Engineer: What is the target, and where is the site?

Analyst: It is a bacterial acyl carrier protein. The site is mostly helical, with some adjoining loop residues.

Engineer: The target sequence is: MGLDTVELVMAVEDHFQIEIPDDIATTLDTVGLLHKFLVSQLQRRSLLPVDRARVFCELRDIICRQSGVEPEKVVPEAYFVRDLLLD

The starting minibinder, 85 residues long, is: SLIYKENFLIEQLEKLGNLSDSEPKEKRRVFMKIMDVLEENFGSEKALSFGKELLRDVKENKKDSFAKNKKKYYAKIKKLVEAAQ

The predicted pose of the binder on its target:
């Protein structure tokens, strides 16, 4: 597990004001899995439907800022390690 | 043995605390060594938990905060080693 991965998890937690349990964080291997987790957690504290597309856009911006990858590569099926080359 | 791993982790934590902000590449390397040993010996969950707390301390207060918090990390490592034995 590399510094890029730790920084990404912390940046996501700080931006969305949520906690990602560490045992769950280690299972969120793809962008789509992390996005789904984020939506579910945000929905728990919102009476209105969460805007899933906006959450994805915000998540993509964080990933690009932390990793330097092109936004086009940040798709739901992308693996953080294998495809986005996070360490 | 885990005792050698404990001593290695303590040495790397001390090195990390002594590095200046002008040495970001060496800080990264030392952080990575700590994370690799933690993950290899105690699993990804424990390594992530430790790494998040450590990185937060390094980023929030670079003067004395890490130095004051060193005993916290030594105690955490000791507990990890004891639980694994």
């Amino acid at each position: 597990m590399g510094l890029d991965t730790v920084e990404l998890v912390m940046a996501v937690e700080d931006h969305f004001q949520i906690e990602i349990p560490d045992d769950i964080a280690t299972t969120l291997d793809t962008v789509g899995l992390l996005h789904k987790f984020l939506v579910s957690q945000l929905q728990r504290r919102s009476l209105l439907p969460v805007d899933r597309a906006r959450v994805f856009c915000e998540l993509r911006d964080i990933i690009c800022r932390q990793s330097g990858v092109e936004p086009e590569k940040v798709v739901p099926e992308a693996y953080f390690v294998r495809d986005l080359l996070l360490d | 043995s885990l005792i050698y791993k404990e001593n290695f982790l303590i040495e790397q934590l001390e090195k990390l605390g002594n590095l200046s902000d002008s040495e970001p590449k060496e800080k990264r390397r030392v952080f990575m060594k700590i994370m690799d040993v933690l993950e290899e010996n105690f699993g990804s969950e424990k390594a992530l938990s430790f790494g998040k707390e450590l990185l937060r301390d390094v980023k929030e207060n670079k003067k004395d905060s890490f130095a004051k918090n060193k005993k916290k990390y030594y105690a955490k490592i000791k507990k990890l080693v004891e639980a694994a034995q």

Analyst: All the structures and binding outcomes here come from computation, not measurement. Each mutant carries substitutions in the binder and is compared with the incumbent, the best design so far.

Engineer: Does the Leu48 to Ile mutant bind more tightly than the starting design?

Analyst: No, less tightly, by prediction. This moves a side-chain branch closer to the backbone of helix 3. Neither design docks reliably, so contacts cannot explain the loss.

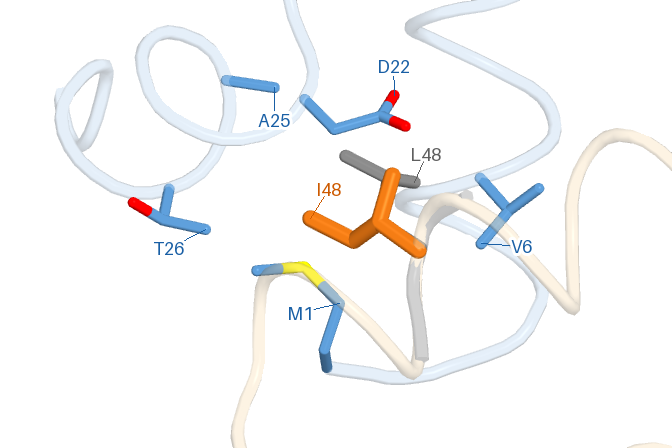
Leu48 to Ile near target Met1, Val6 and Asp22, with the old side chain gray, the new one orange and target residues blue. Only one of the repeated predictions is pictured each time, with dashes for its possible hydrogen bonds; the discussion ignores those that don't recur across predictions.

Engineer: Where does Ser44 to Lys with Lys59 to Arg land?

Analyst: Above the incumbent in predicted binding, so both substitutions carry forward. A credible pose emerges, in which Lys44 rests against target Met1 and Thr26, while Arg59, also on helix 3, forms a salt bridge with target Glu7. Longer reach may help at either position, but neither is tried alone.

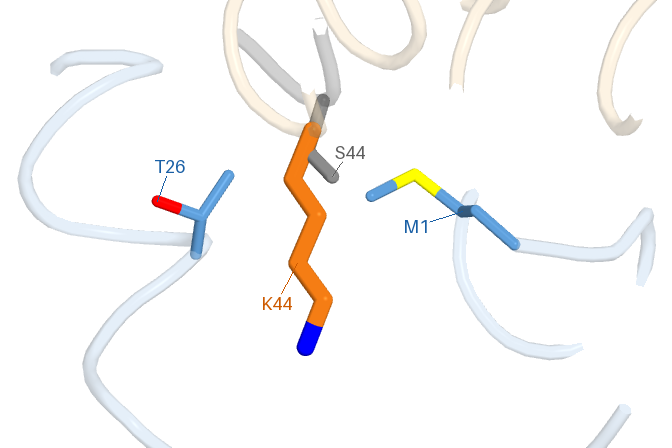
Ser44 to Lys beside target Met1 and Thr26.

Engineer: Does Leu48 to Ser improve or worsen binding?

Analyst: It greatly worsens predicted binding. In the incumbent, Leu48 nestles against target Met1, Val6 and Asp22. Small, polar serine probably cannot fill that space, and the pose becomes uncertain.

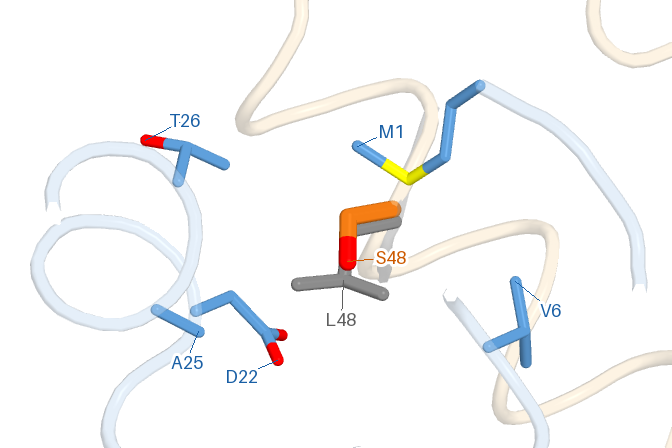
Leu48 to Ser, overlaid on the earlier design's pose, near target Met1, Val6 and Asp22.

Engineer: What's the verdict on Glu45 to Gly together with Leu48 to Ser?

Analyst: Unfavorable: much weaker predicted binding, with no dependable pose. Glu45, on helix 3, lies against target Asp22 and Asp23. Glycine could relieve repulsion from the latter, but it also tends to destabilize helices, and it does not rescue Ser48.

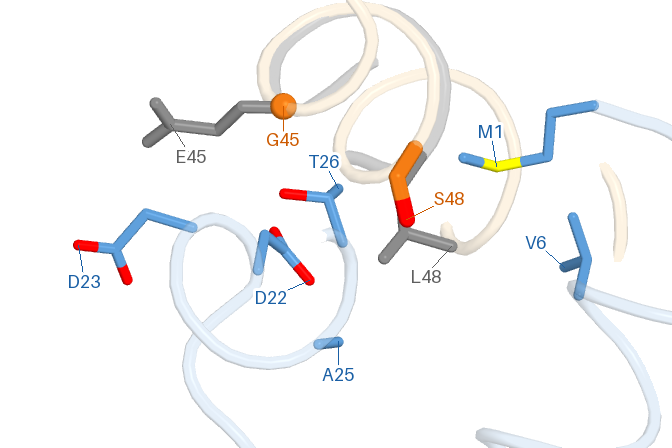
Glu45 to Gly and Leu48 to Ser, overlaid on the earlier pose, near target Val6, Asp22 and Asp23.

Engineer: Would you expect Phe31 to Ser to loosen the hold?

Analyst: No, the modelled hold is about the same, and the incumbent stays. Phe31, on helix 2, packs against target Leu3, which serine only grazes. Shifts elsewhere may compensate: binder Arg28 switches from target Asp87 to Glu7, and binder Lys52 hydrogen-bonds to the backbone of target Ile20, although binder Met35 leaves target Met1.

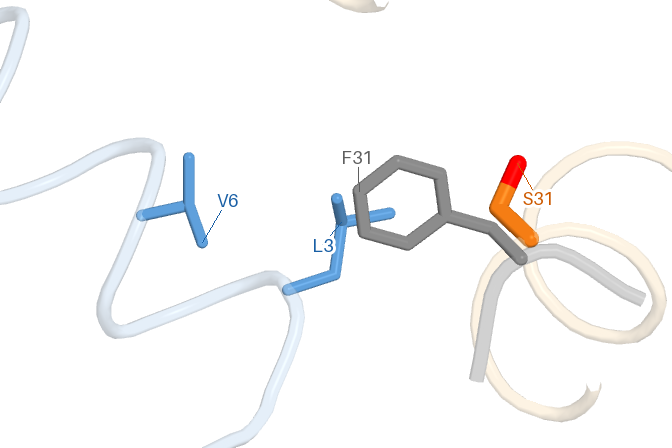
Phe31 to Ser beside target Leu3 and Val6.

Engineer: Does combining Arg28 to Val, Glu45 to Asp, Lys52 to Asp and Arg59 to Trp give tighter binding?

Analyst: No, predicted binding is far weaker, and no clear pose remains. The incumbent's Arg28 pairs with target Asp4 and Asp87, its Lys52 with target Glu13 and Asp22, and its Arg59 with target Glu7. Removing those positive charges and placing Asp52 among acids probably spoils the charge match.

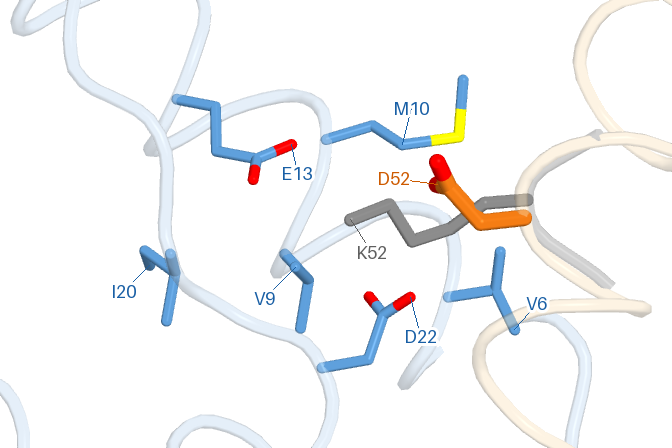
Lys52 to Asp, overlaid on the earlier pose, near target Met10, Glu13 and Asp22.

Engineer: Where does Glu39 to Asp with Leu55 to Lys land?

Analyst: Below the incumbent in the predictions, without a settled pose. Glu39, on helix 2, hydrogen-bonds to the backbone of target Met1, and Leu55, on helix 3, covers target Leu3, Val6 and Met10. Aspartate may be too short, and lysine brings charge to a hydrophobic patch. Either could be responsible.

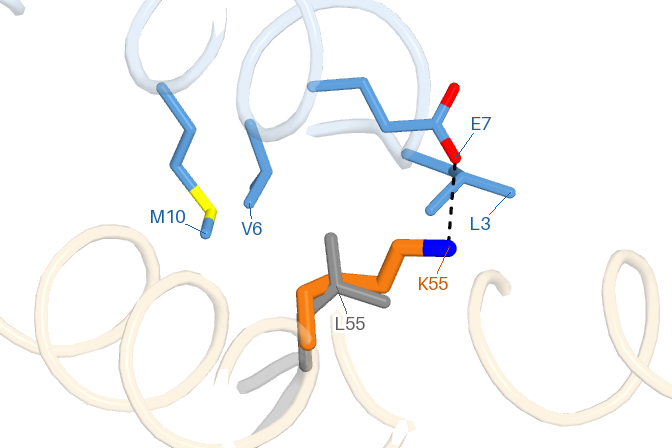
Leu55 to Lys near target Leu3, Val6, Glu7 and Met10.

Engineer: Do Arg28 to Asn, Glu39 to Arg, Glu45 to Ser and Gly51 to Lys together help or hurt?

Analyst: They hurt predicted binding badly and leave the docking unresolved. Asparagine cannot replace Arg28's salt bridges, and Arg39 reverses the charge beside target Met1. Gly51, on helix 3, just brushes target Val6, so lysine may crowd that spot. The individual effects cannot be separated.

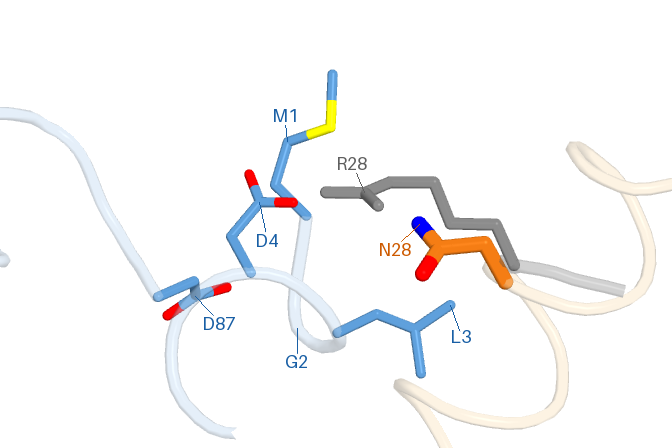
Arg28 to Asn near target Leu3, Asp4 and Asp87.

Engineer: What's the verdict on Lys44 to Ser with Leu48 to Tyr?

Analyst: Unfavorable: far weaker computed binding and no trustworthy pose. Serine probably cannot reach target Met1 and Thr26 as lysine does, while tyrosine may be too large for leucine's place by target Val6.

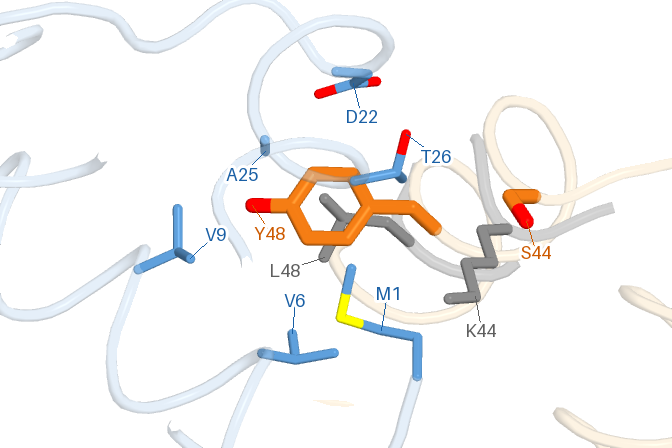
Lys44 to Ser and Leu48 to Tyr near target Met1, Val6, Asp22 and Thr26.

Engineer: Would Leu48 to Ala loosen the hold?

Analyst: Yes, the predicted hold loosens sharply, and the binder's placement becomes unclear. Alanine is nonpolar and suits helices, yet fares like serine. That suggests the patch around target Met1 and Val6 needs leucine's volume as well as its hydrophobicity.

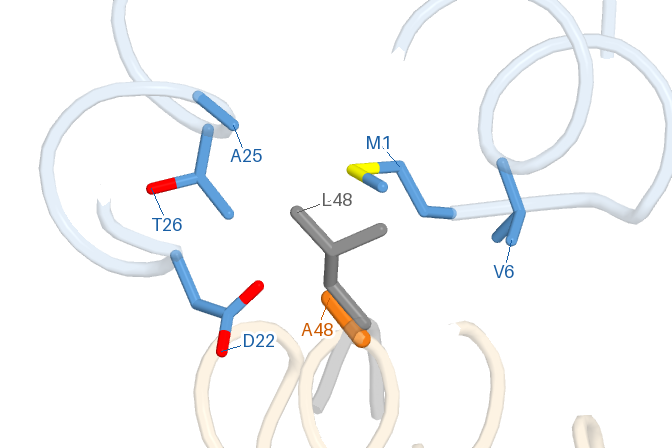
Leu48 to Ala near target Met1, Val6 and Asp22.

Engineer: Does the Phe31 to Leu mutant bind more tightly than the incumbent?

Analyst: Yes, far more tightly by prediction, and it becomes the incumbent. Leu31 still packs against target Leu3, and binder Met35 moves there from target Met1, which binder Lys44 also leaves. As with Ser31, binder Arg28 switches to target Glu7 and binder Lys52 reaches the backbone of target Ile20. Perhaps removing the ring permits this rearrangement, while leucine preserves packing that serine gives up.

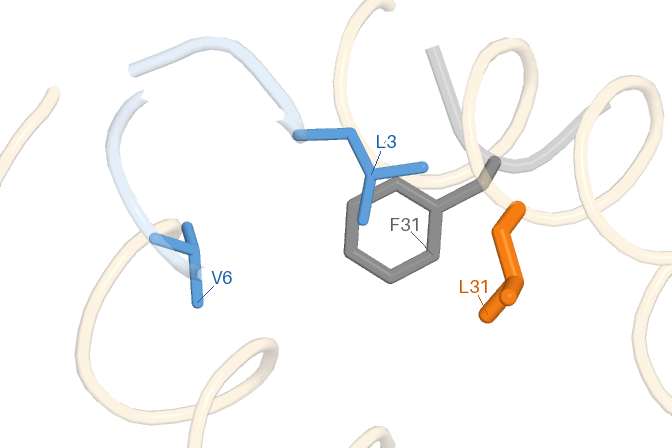
Phe31 to Leu beside target Leu3 and Val6.

Engineer: Where does Pro24 to Leu land?

Analyst: On par in predicted binding, so it is not kept. Neither residue at this helix 2 position makes lasting contact with the target.

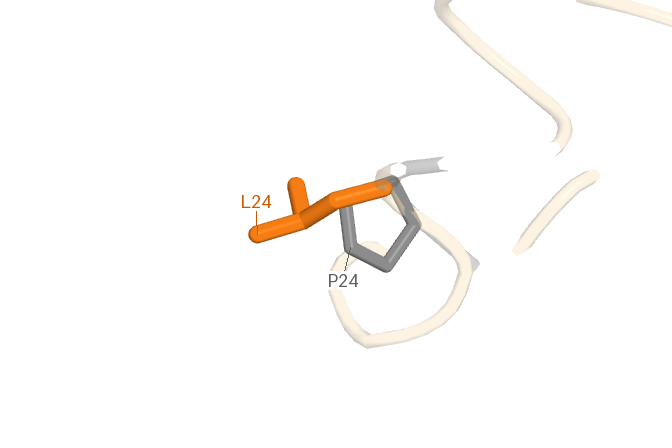
Pro24 to Leu, with no target residue close enough to draw.

Engineer: Can you tell me whether Arg56 to Trp improves or worsens binding?

Analyst: It worsens modelled binding. Arg56, on helix 3, touches target Met10 and forms a salt bridge with target Glu13. Tryptophan keeps the packing but loses the bridge, suggesting that the charge matters.

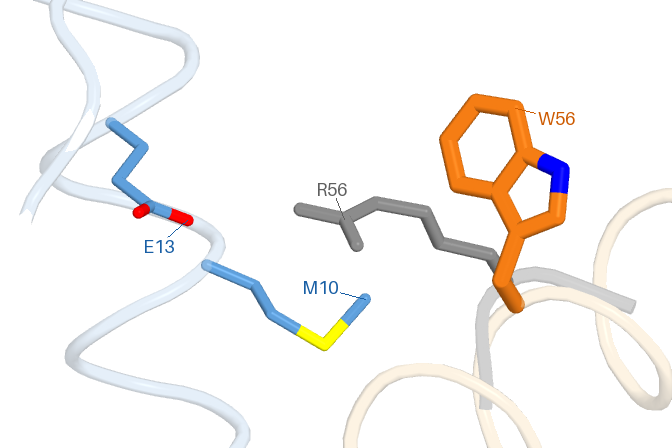
Arg56 to Trp beside target Met10 and Glu13.

Engineer: What's the verdict on Tyr4 to Glu, Glu60 to Lys, Ala67 to Lys and Lys70 to Val together?

Analyst: Favorable: stronger predicted binding, and all four join the incumbent. These positions, on helices 1, 3 and 4, make no consistent target contact before or after. Elsewhere, binder Met35 gains target Gly2, and binder Asp36 approaches the like-charged target Asp87. Binder Leu48 and Arg56 lose their packing with target Met1 and Met10, respectively. These contacts do not clearly explain the gain.

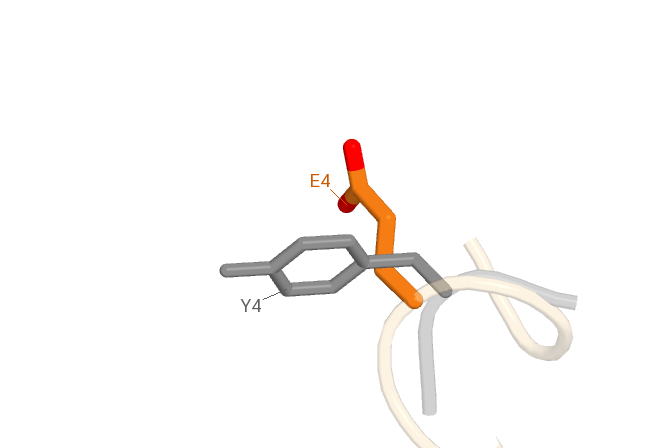
Tyr4 to Glu, with no target residue near enough to show.

Engineer: Would you expect Leu31 to Ile with Gly51 to Leu to loosen the hold?

Analyst: Yes, the predicted hold is much looser. Ile31 still meets target Leu3, and Leu51 only skims target Val6. Binder Met35 and Leu48 regain target Met1, while binder Glu45 nears the like-charged target Asp23 and binder Asp36 leaves target Asp87. Altered branching or added bulk may shift the fit, but the contacts hardly explain so large a loss.

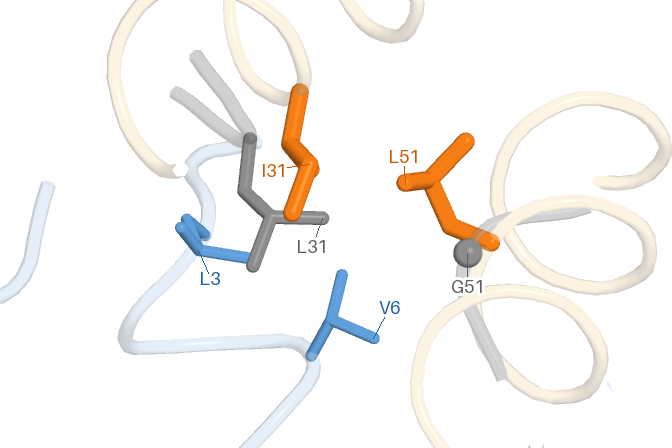
Leu31 to Ile and Gly51 to Leu beside target Leu3 and Val6.

Engineer: Does the mutant with Arg28 to His and Arg59 to Lys bind more tightly?

Analyst: No, it is predicted to bind less tightly. His28 stays against target Leu3 but lacks the salt bridges to target Asp4 and Glu7. Lys59 also loses target Glu7 despite remaining positive. Arginine's reach and broad charged tip may matter at either position.

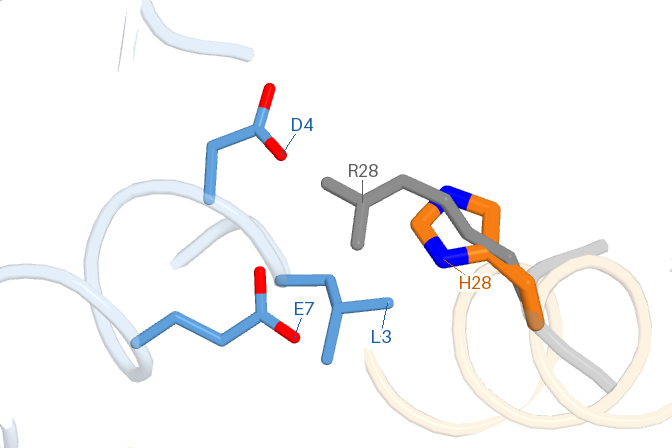
Arg28 to His near target Leu3, Asp4 and Glu7.

Engineer: Where does Arg56 to Val land?

Analyst: Far below the incumbent in computed binding, with no convincing pose. Like tryptophan, valine cannot form a salt bridge with target Glu13. It is also short and poorly suited to helices, which may add to the cost.

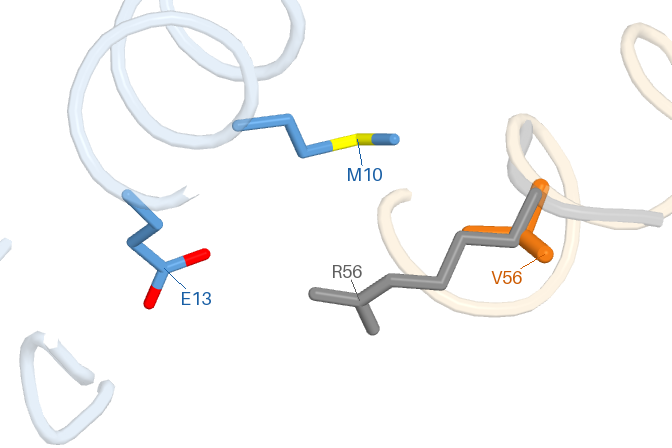
Arg56 to Val beside target Met10 and Glu13.

Engineer: Does Arg28 to Leu with Leu55 to Phe improve or worsen binding?

Analyst: It severely worsens predicted binding, and the docking turns unreliable. Leu28 has no charge to offer target Asp4 and Glu7, and Phe55 may fit poorly over target Leu3, Val6 and Met10. Neither effect is isolated.

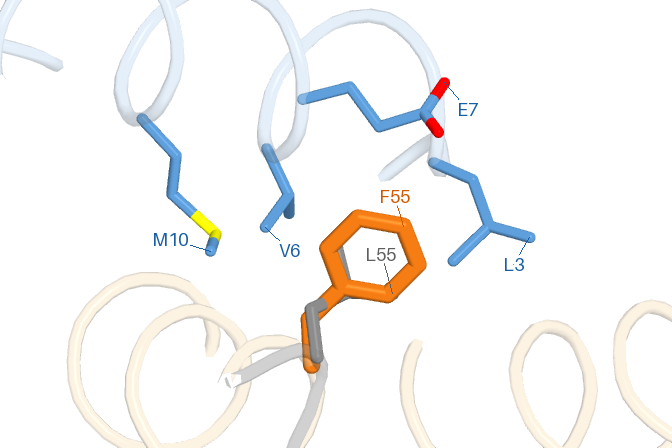
Leu55 to Phe near target Leu3, Val6, Glu7 and Met10.

Engineer: What's the verdict on Leu31 to Ile, Glu39 to Lys, Gly51 to Asn and Arg56 to Asn?

Analyst: Unfavorable: much weaker expected binding, with no well-defined pose. The mutant removes the charge paired with target Glu13, reverses the one beside target Met1, and reshapes the surface facing target Leu3 and Val6. Any of these could contribute.

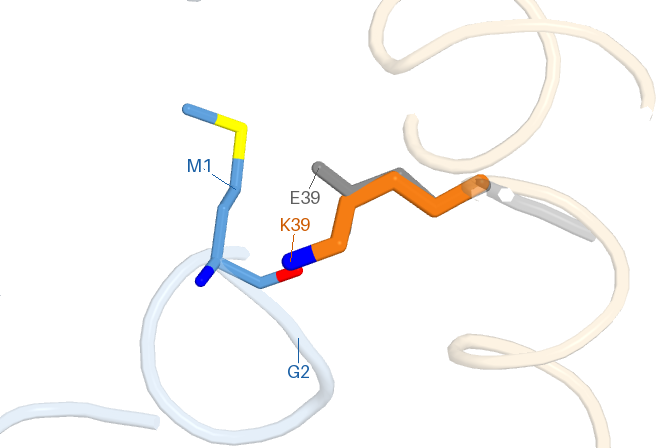
Glu39 to Lys, overlaid on the earlier pose, beside target Met1 and Gly2.

Engineer: Which design is best overall?

Analyst: The one carrying Tyr4 to Glu, Phe31 to Leu, Ser44 to Lys, Lys59 to Arg, Glu60 to Lys, Ala67 to Lys and Lys70 to Val. It has a confidently modelled interface and is predicted to bind far better than the start.

Its sequence is: SLIEKENFLIEQLEKLGNLSDSEPKEKRRVLMKIMDVLEENFGKEKALSFGKELLRDVRKNKKDSFKKNVKKYYAKIKKLVEAAQ

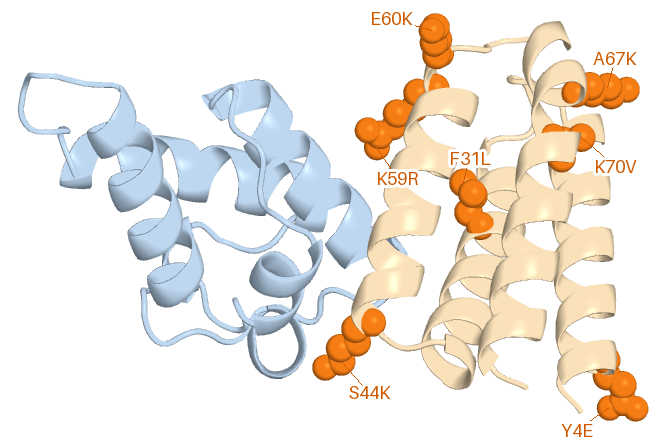
The final complex, with the target pale blue, the binder pale orange and side chains that differ from the start as orange spheres.

Engineer: What does this target want from a binder?

Analyst: The predictions favor a hydrophobic center edged with positive charge, presented by binder helices 2 and 3. Binder Leu31, Met32, Met35, Leu48 and Leu55 together cover target Leu3, Val6 and Met10. Single substitutions support leucine at positions 31 and 48, while the evidence at 55 comes only from combinations.

Around that center, they favor long, basic side chains: binder Arg28 for target Asp4 and Glu7, binder Lys52 for target Glu13 and Asp22, binder Arg56 for target Glu13, and binder Arg59 for target Glu7. Binder Glu39 and Lys44 add packing against target Met1.

They disfavor shrinking or reshaping binder Leu48 and removing those salt bridges. Mutants that enlarge binder Gly51 or replace binder Glu39 also fare worse, though always alongside other substitutions, so that warning is less certain.